# Side-chain swaps in a nanobody designed against FliG

The target was FliG from Spirochaeta thermophila, a switch protein of the bacterial flagellar motor. The sequence used may represent just one domain.

Target sequence: MKARIPHERILKEARRLDPVSLHNILMRTPDAEIAIPLLFMGEAEQRFLLSVLSEEKAARIRALMGRLQRVKIPYEMYSEVVKNLLIRLQGGRPPDVGTYYRPGIPRG

Starting nanobody: QVQLQESGGGLVQAGGSLRLSCAASGHTFRLLQMGWFRQAPGKEREFVGAINWNSGSASYADSVKDRFTISRDNAKNTVYLEMNNLKPEDTAVYYCAAARAFRVRASDESDYDYWGQGTQVTVSS

Modelled complex:
Amino acid sequence: MKARIPHERILKEARRLDPVSLHNILMRTPDAEIAIPLLFMGEAEQRFLLSVLSEEKAARIRALMGRLQRVKIPYEMYSEVVKNLLIRLQGGRPPDVGTYYRPGIPRG
Amino acid sequence: QVQLQESGGGLVQAGGSLRLSCAASGHTFRLLQMGWFRQAPGKEREFVGAINWNSGSASYADSVKDRFTISRDNAKNTVYLEMNNLKPEDTAVYYCAAARAFRVRASDESDYDYWGQGTQVTVSS
Repeated sequence: MKARIPHERILKEARRLDPVSLHNILMRTPDAEIAIPLLFMGEAEQRFLLSVLSEEKAARIRALMGRLQRVKIPYEMYSEVVKNLLIRLQGGRPPDVGTYYRPGIPRG
Repeated sequence: QVQLQESGGGLVQAGGSLRLSCAASGHTFRLLQMGWFRQAPGKEREFVGAINWNSGSASYADSVKDRFTISRDNAKNTVYLEMNNLKPEDTAVYYCAAARAFRVRASDESDYDYWGQGTQVTVSS
């Protein structure tokens, strides 16, 4: 099974949820696990997801996205982070993604 | 293993337009980024633009901004370079490149894992 456009699945799941549920899920999600998928979305989609968060968390994620501009993100990292975010949006609990972070990428 | 094949090059008069295609085949599902580079006679190969394979967002070198557009067709695993208002200085061999990693400013050749053989674009005055 090809996982070609997984960010569109994130957006589909996010739009399915009521605003309170989406807010609660994303506020519990580590900053980097939101920031990395956002790098693969358009501006309107980024604005949508960031608007769901508190001002403080949204600001941290924007700053992290800026620092990530210098980082090469391999497919395996992208794929696992997106999969885990999908699990969260579907009501699940993904494994801790700390083992996929390497020196130079802040955890959150 | 990914193979890239450019097509669409040719001779065009200044002010004209041309569309290049880059078809990707093989294990393409891990590609996150595609890029276009060009090499004019006697010059180093230079960045033209790049596209995020997933989002479709593109970025461009200043010299081609507003004249060139990169787009993709996911169903055909193909990226396009639409070149408008062509100038003699756009004459070059154009290369398509692809990467299994993403970098927001992927303008360096070392950011790319796979390369096509190039297609010649010649803009006459």

All structures and binding outcomes described here were computed rather than measured. Residues are numbered sequentially along each chain, without an antibody numbering scheme.

The site on FliG included the helical residues Leu39, Phe40, Gln69, Arg70, Tyr75 and Tyr78, and a loop running from Val71 to Pro74. The nanobody reached it with all three binding loops, CDR1, CDR2 and CDR3. Each variant was compared with its parent, the best design up to that point.

## R103F

Computationally, the binder carrying R103F bound far less favorably than the parent. In CDR3, Arg103 had made a hydrogen bond to the backbone of target Arg70. With phenylalanine there, the complex could not be modelled reliably. A phenyl ring has no hydrogen-bond donor, which may have been part of the problem.

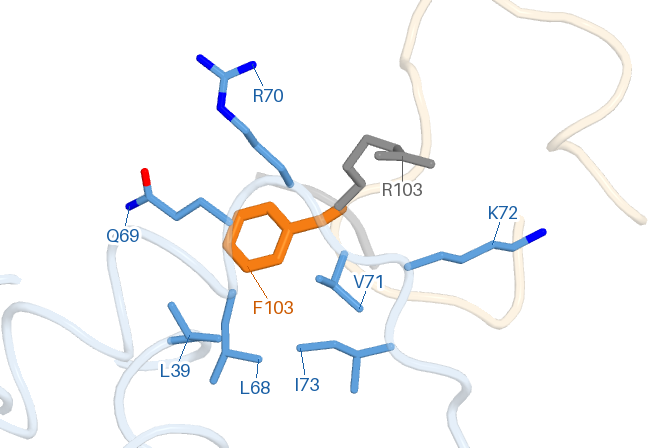
R103F near target Gln69, Arg70, Val71 and Lys72, with the old side chain gray, the new one orange and target residues blue. Dashes in these pictures mark polar contacts in a single prediction; some don't hold up in repeat predictions, and the text doesn't count them.

## R103Y

Against the parent, R103Y was predicted to leave the nanobody a much poorer binder. Tyrosine can donate a hydrogen bond, yet no dependable pose emerged to replace the arginine's link to target Arg70. Both aromatic swaps suggested that this position suited a flexible, positively charged chain better than a rigid ring.

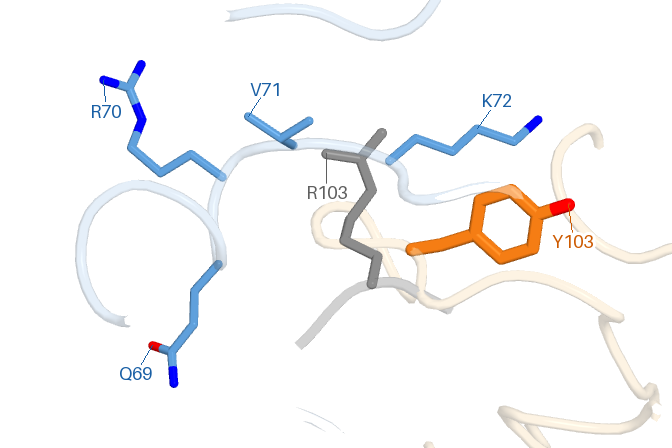
R103Y beside target Gln69, Arg70, Val71 and Lys72.

## R100L

In terms of predicted binding, R100L was a large step backward. Arg100, in CDR3, had formed a backbone-to-backbone hydrogen bond with target Tyr75, and the leucine variant had no clear placement. Leucine offers the same backbone groups, so that bond alone did not explain the result.

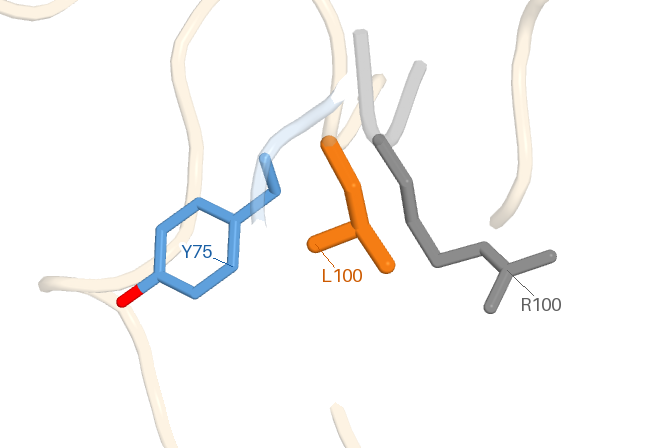
R100L with target Tyr75.

## T28K

What T28K did to modelled binding was weaken it. The backbone of Thr28, in CDR1, had been hydrogen-bonded to target Arg4; after the swap, the binder's position was uncertain. Lysine may have brought an unwelcome positive charge close to that arginine.

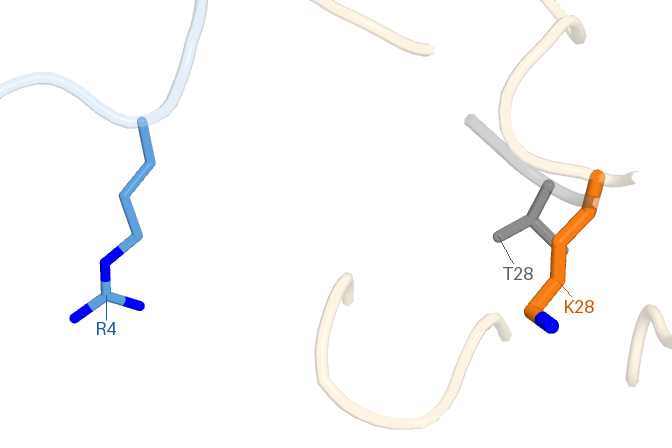
T28K with target Arg4.

## F102V

Basically, F102V pushed predicted binding sharply downward. Phe102, in CDR3, had rested against target Phe40 while its backbone paired with that of target Ile73. The valine variant gave no trustworthy complex, perhaps because so short a side chain could not replace the contact between aromatic residues.

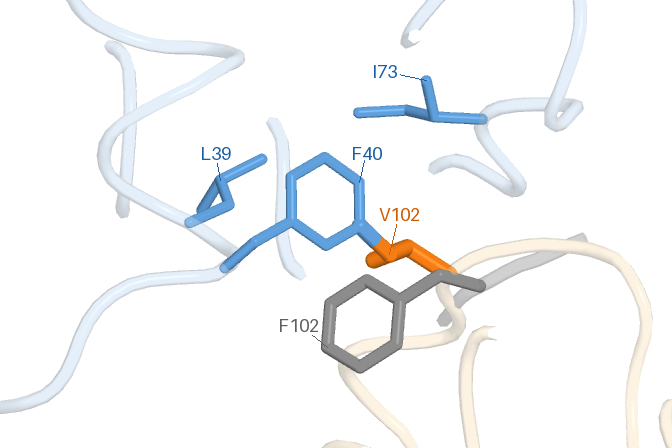
F102V among target Leu39, Phe40 and Ile73.

## V104F

For the V104F variant, predicted affinity rose greatly, and it became the parent. Both valine and phenylalanine at this CDR3 position lay against target Gln69, but the ring plausibly covered more of the glutamine. Elsewhere, the binder's framework residue Asn74 gained a contact with target Ile5, while binder Arg103 lost its hydrogen bond to target Arg70. That bond was evidently dispensable in this design.

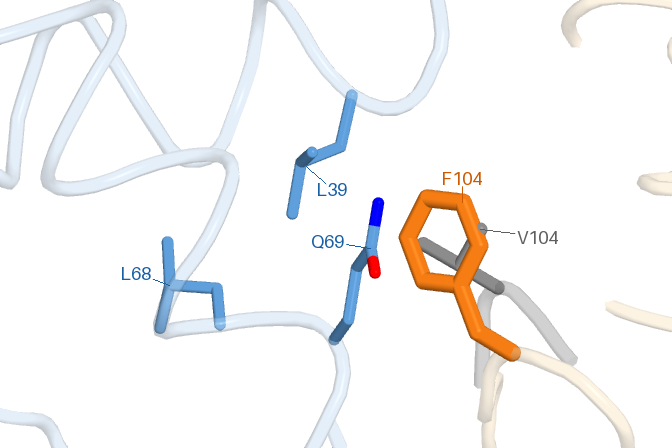
V104F beside target Leu39, Leu68 and Gln69.

## N52R

Computationally, the binder carrying N52R bound much less favorably than the V104F parent. Asn52, in CDR2, had sat against target Phe40, whereas the arginine variant found no convincing arrangement. A long, charged side chain was probably hard to fit against this hydrophobic surface.

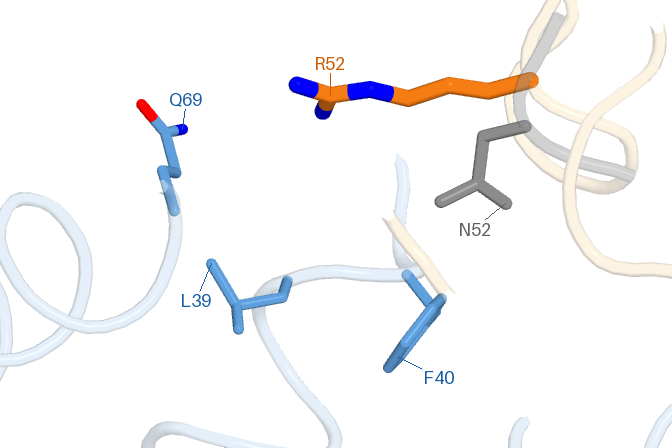
N52R near target Leu39, Phe40 and Gln69.

## F104I

Against the parent, F104I was predicted to make a far poorer binder. Isoleucine still touched target Gln69, but the contact between binder Asn74 and target Ile5 disappeared. Hydrophobicity alone seemed insufficient at position 104, where a branched chain may have fitted less well than a flat ring.

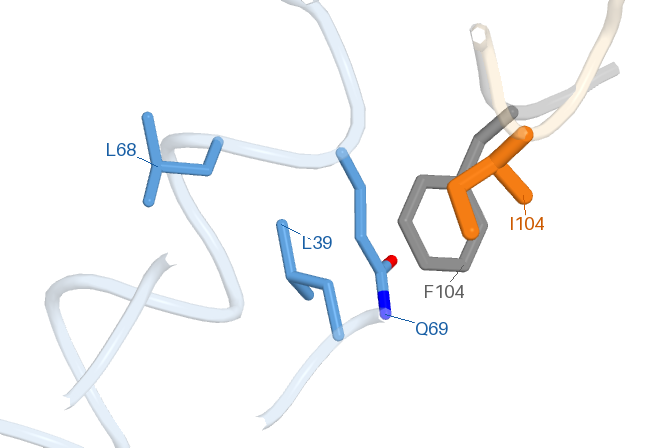
F104I beside target Leu39, Leu68 and Gln69.

## R105Y

In terms of predicted binding, R105Y was neither a clear gain nor a clear loss, and the parent was kept. Arg105, in CDR3, had no persistent contact with the target, and tyrosine only grazed target Gln69. The position appeared too peripheral for this change to matter.

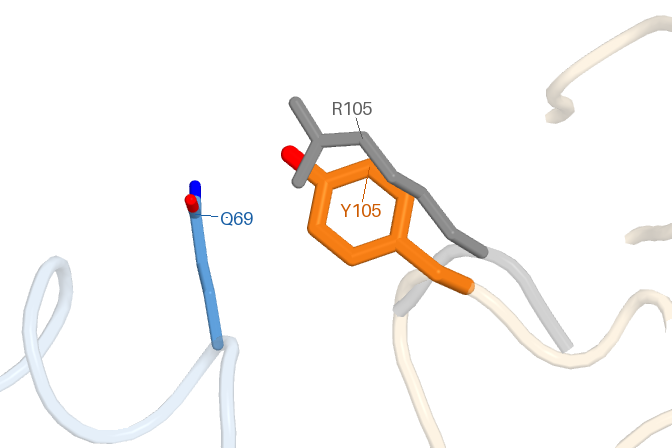
R105Y with target Gln69.

## N54I

What N54I did to modelled binding was strengthen it, making V104F + N54I the parent. In CDR2, Asn54 had touched target Phe40 and made a hydrogen bond to target Tyr78. Isoleucine gave up the bond but stayed against Phe40, whose ring likely preferred a nonpolar neighbor.

Binder Asp111 also gained a salt bridge with target Lys72, and binder Asn74 lost its contact with target Ile5. The benefit may therefore have extended beyond local packing.

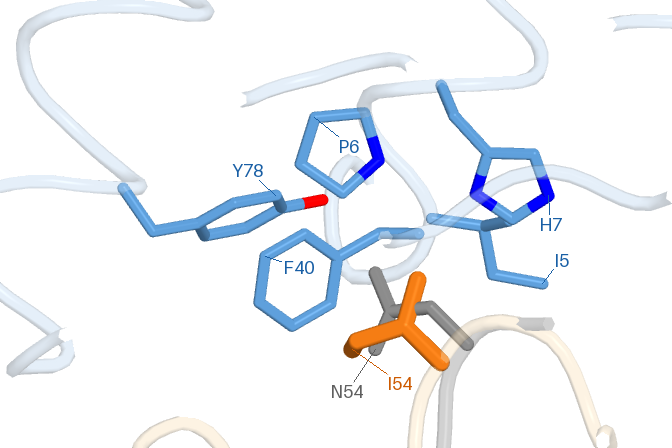
N54I among target Ile5, Pro6, His7, Phe40 and Tyr78.

## F104W

Basically, F104W pushed predicted binding downward. Tryptophan remained against target Gln69, as phenylalanine had, but the salt bridge from binder Asp111 to target Lys72 was lost. The larger ring system may have shifted CDR3 without adding useful contact.

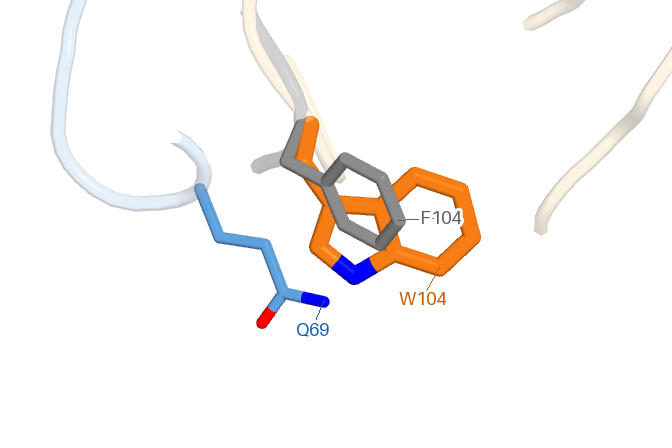
F104W with target Gln69.

## R100G

For the R100G variant, predicted affinity fell. Glycine kept the backbone hydrogen bond to target Tyr75, but binder Asp111 no longer paired with target Lys72. Together with the leucine result, this suggested that the arginine side chain helped to hold CDR3 in shape.

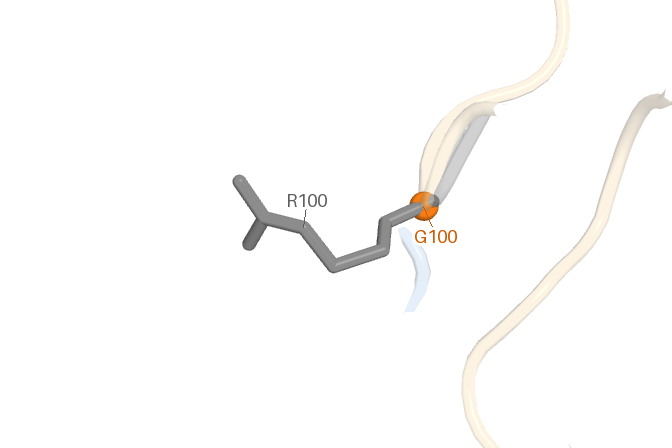
R100G, with no target residue close enough to be drawn.

## D111L

Computationally, the binder carrying D111L bound comparably to the parent, which was retained. At this CDR3 position, the salt bridge to target Lys72 gave way to packing against the same residue, and binder Arg103 lost its own contact with that lysine. Lysine has a hydrocarbon stem beneath its charged tip, so nonpolar contact may have compensated for the lost charge pair.

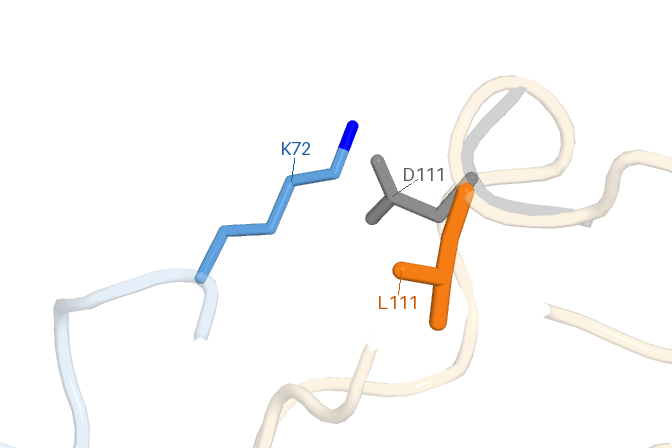
D111L with target Lys72.

## N52R in the V104F + N54I parent

Against this parent, N52R was again predicted to give a much poorer binder. Here Asn52 both touched target Phe40 and made a hydrogen bond to the backbone of target Leu39. Arginine once more left the complex without a reliable pose, consistent with a space suited to a compact polar residue.

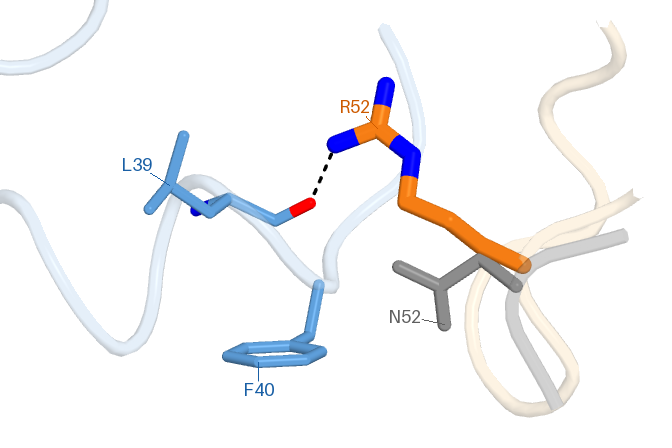
N52R beside target Leu39 and Phe40.

## L32V

In terms of predicted binding, L32V was a major step backward. Leu32, in CDR1, had nestled among target Phe40, Tyr75 and Tyr78, and the valine variant could not be placed with confidence. Valine is also hydrophobic, but it is shorter and branches nearer the backbone, so it probably failed to fill this aromatic cluster.

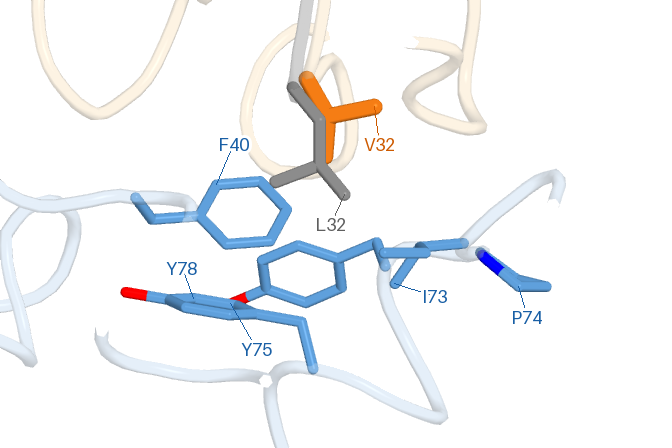
L32V among target Phe40, Ile73, Pro74, Tyr75 and Tyr78.

## F104V

What F104V did to modelled binding was weaken it. The original valine still met target Gln69, and binder Arg103 regained its hydrogen bond to the backbone of target Arg70, but the salt bridge between binder Asp111 and target Lys72 vanished. Phenylalanine thus remained preferable with Ile54 present. Since every residue tried at 104 touched Gln69, the difference presumably lay in how well each fitted.

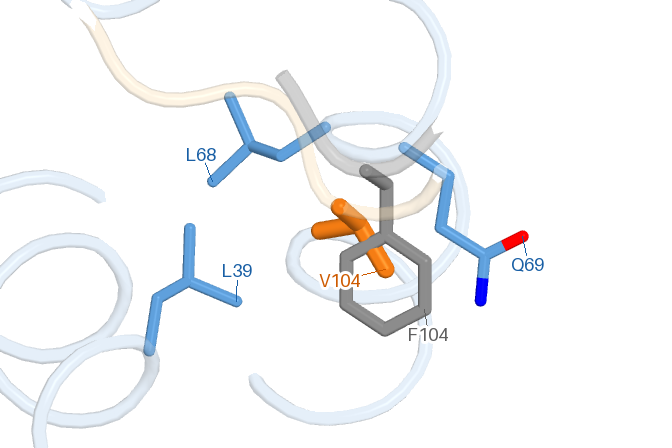
F104V beside target Leu39, Leu68 and Gln69.

## D111S

Basically, D111S pushed predicted binding steeply downward. Aspartate had formed the salt bridge with target Lys72, and with serine no credible binding mode was found. Being small and uncharged, serine likely offered neither aspartate's attraction nor leucine's packing surface.

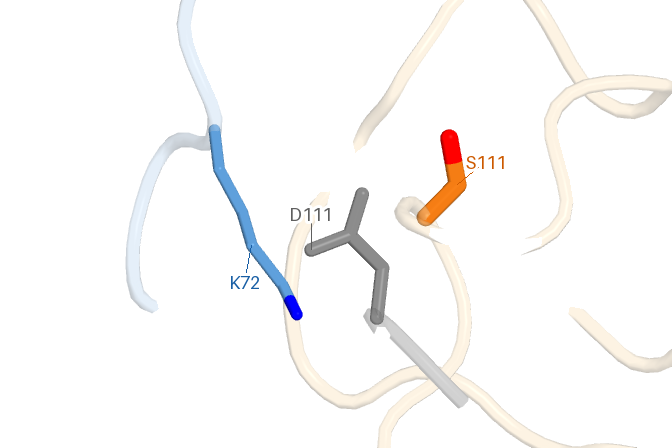
D111S with target Lys72.

## L32E

For the L32E variant, predicted affinity dropped greatly. Leucine had contacted target Phe40, Tyr75 and Tyr78, while glutamate left the pose unresolved. Burying a negative charge among these rings would probably be costly. Taken with L32V, this suggested that position 32 needed both nonpolar character and sufficient reach.

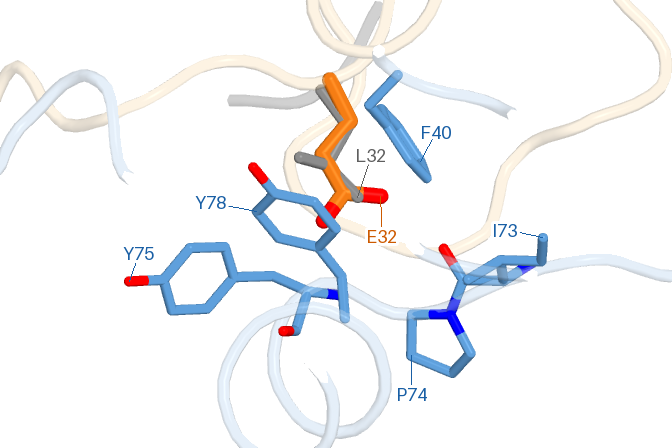
L32E, laid onto the parent's pose, among target Phe40, Ile73, Pro74, Tyr75 and Tyr78.

## The best design

The best design carried V104F + N54I. It was predicted to bind far better than the starting nanobody, although confidence in its modelled interface was only moderate.

Its sequence: QVQLQESGGGLVQAGGSLRLSCAASGHTFRLLQMGWFRQAPGKEREFVGAINWISGSASYADSVKDRFTISRDNAKNTVYLEMNNLKPEDTAVYYCAAARAFRFRASDESDYDYWGQGTQVTVSS

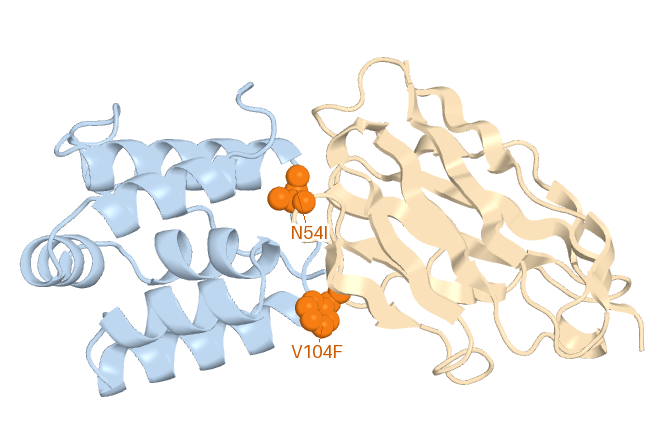
The whole final complex, with the target pale blue, the binder pale orange and the side chains changed from the start shown as orange spheres.

## What this site wants from a binder

The predictions favored close, largely nonpolar packing around target Phe40. On the binder, that meant leucine at 32, which also reached target Tyr75 and Tyr78, phenylalanine at 102, and isoleucine rather than asparagine at 54. Next to these, the compact Asn52 was preferred to arginine and made a hydrogen bond to the backbone of target Leu39.

In CDR3, the predictions favored keeping Arg100 and Phe102, whose backbones paired with target Tyr75 and Ile73, along with Arg103. Phenylalanine at binder position 104 was the best partner tried for target Gln69. Position 111 could engage target Lys72 through either aspartate's charge or leucine's nonpolar surface, while position 105 tolerated arginine or tyrosine.

The predictions argued against shortening binder residues 32 or 102 to valine, and against glutamate at 32, arginine at 52 or lysine at 28. They also disfavored phenylalanine or tyrosine at 103, leucine or glycine at 100, serine at 111, and either a branched chain or the bulkier tryptophan at 104.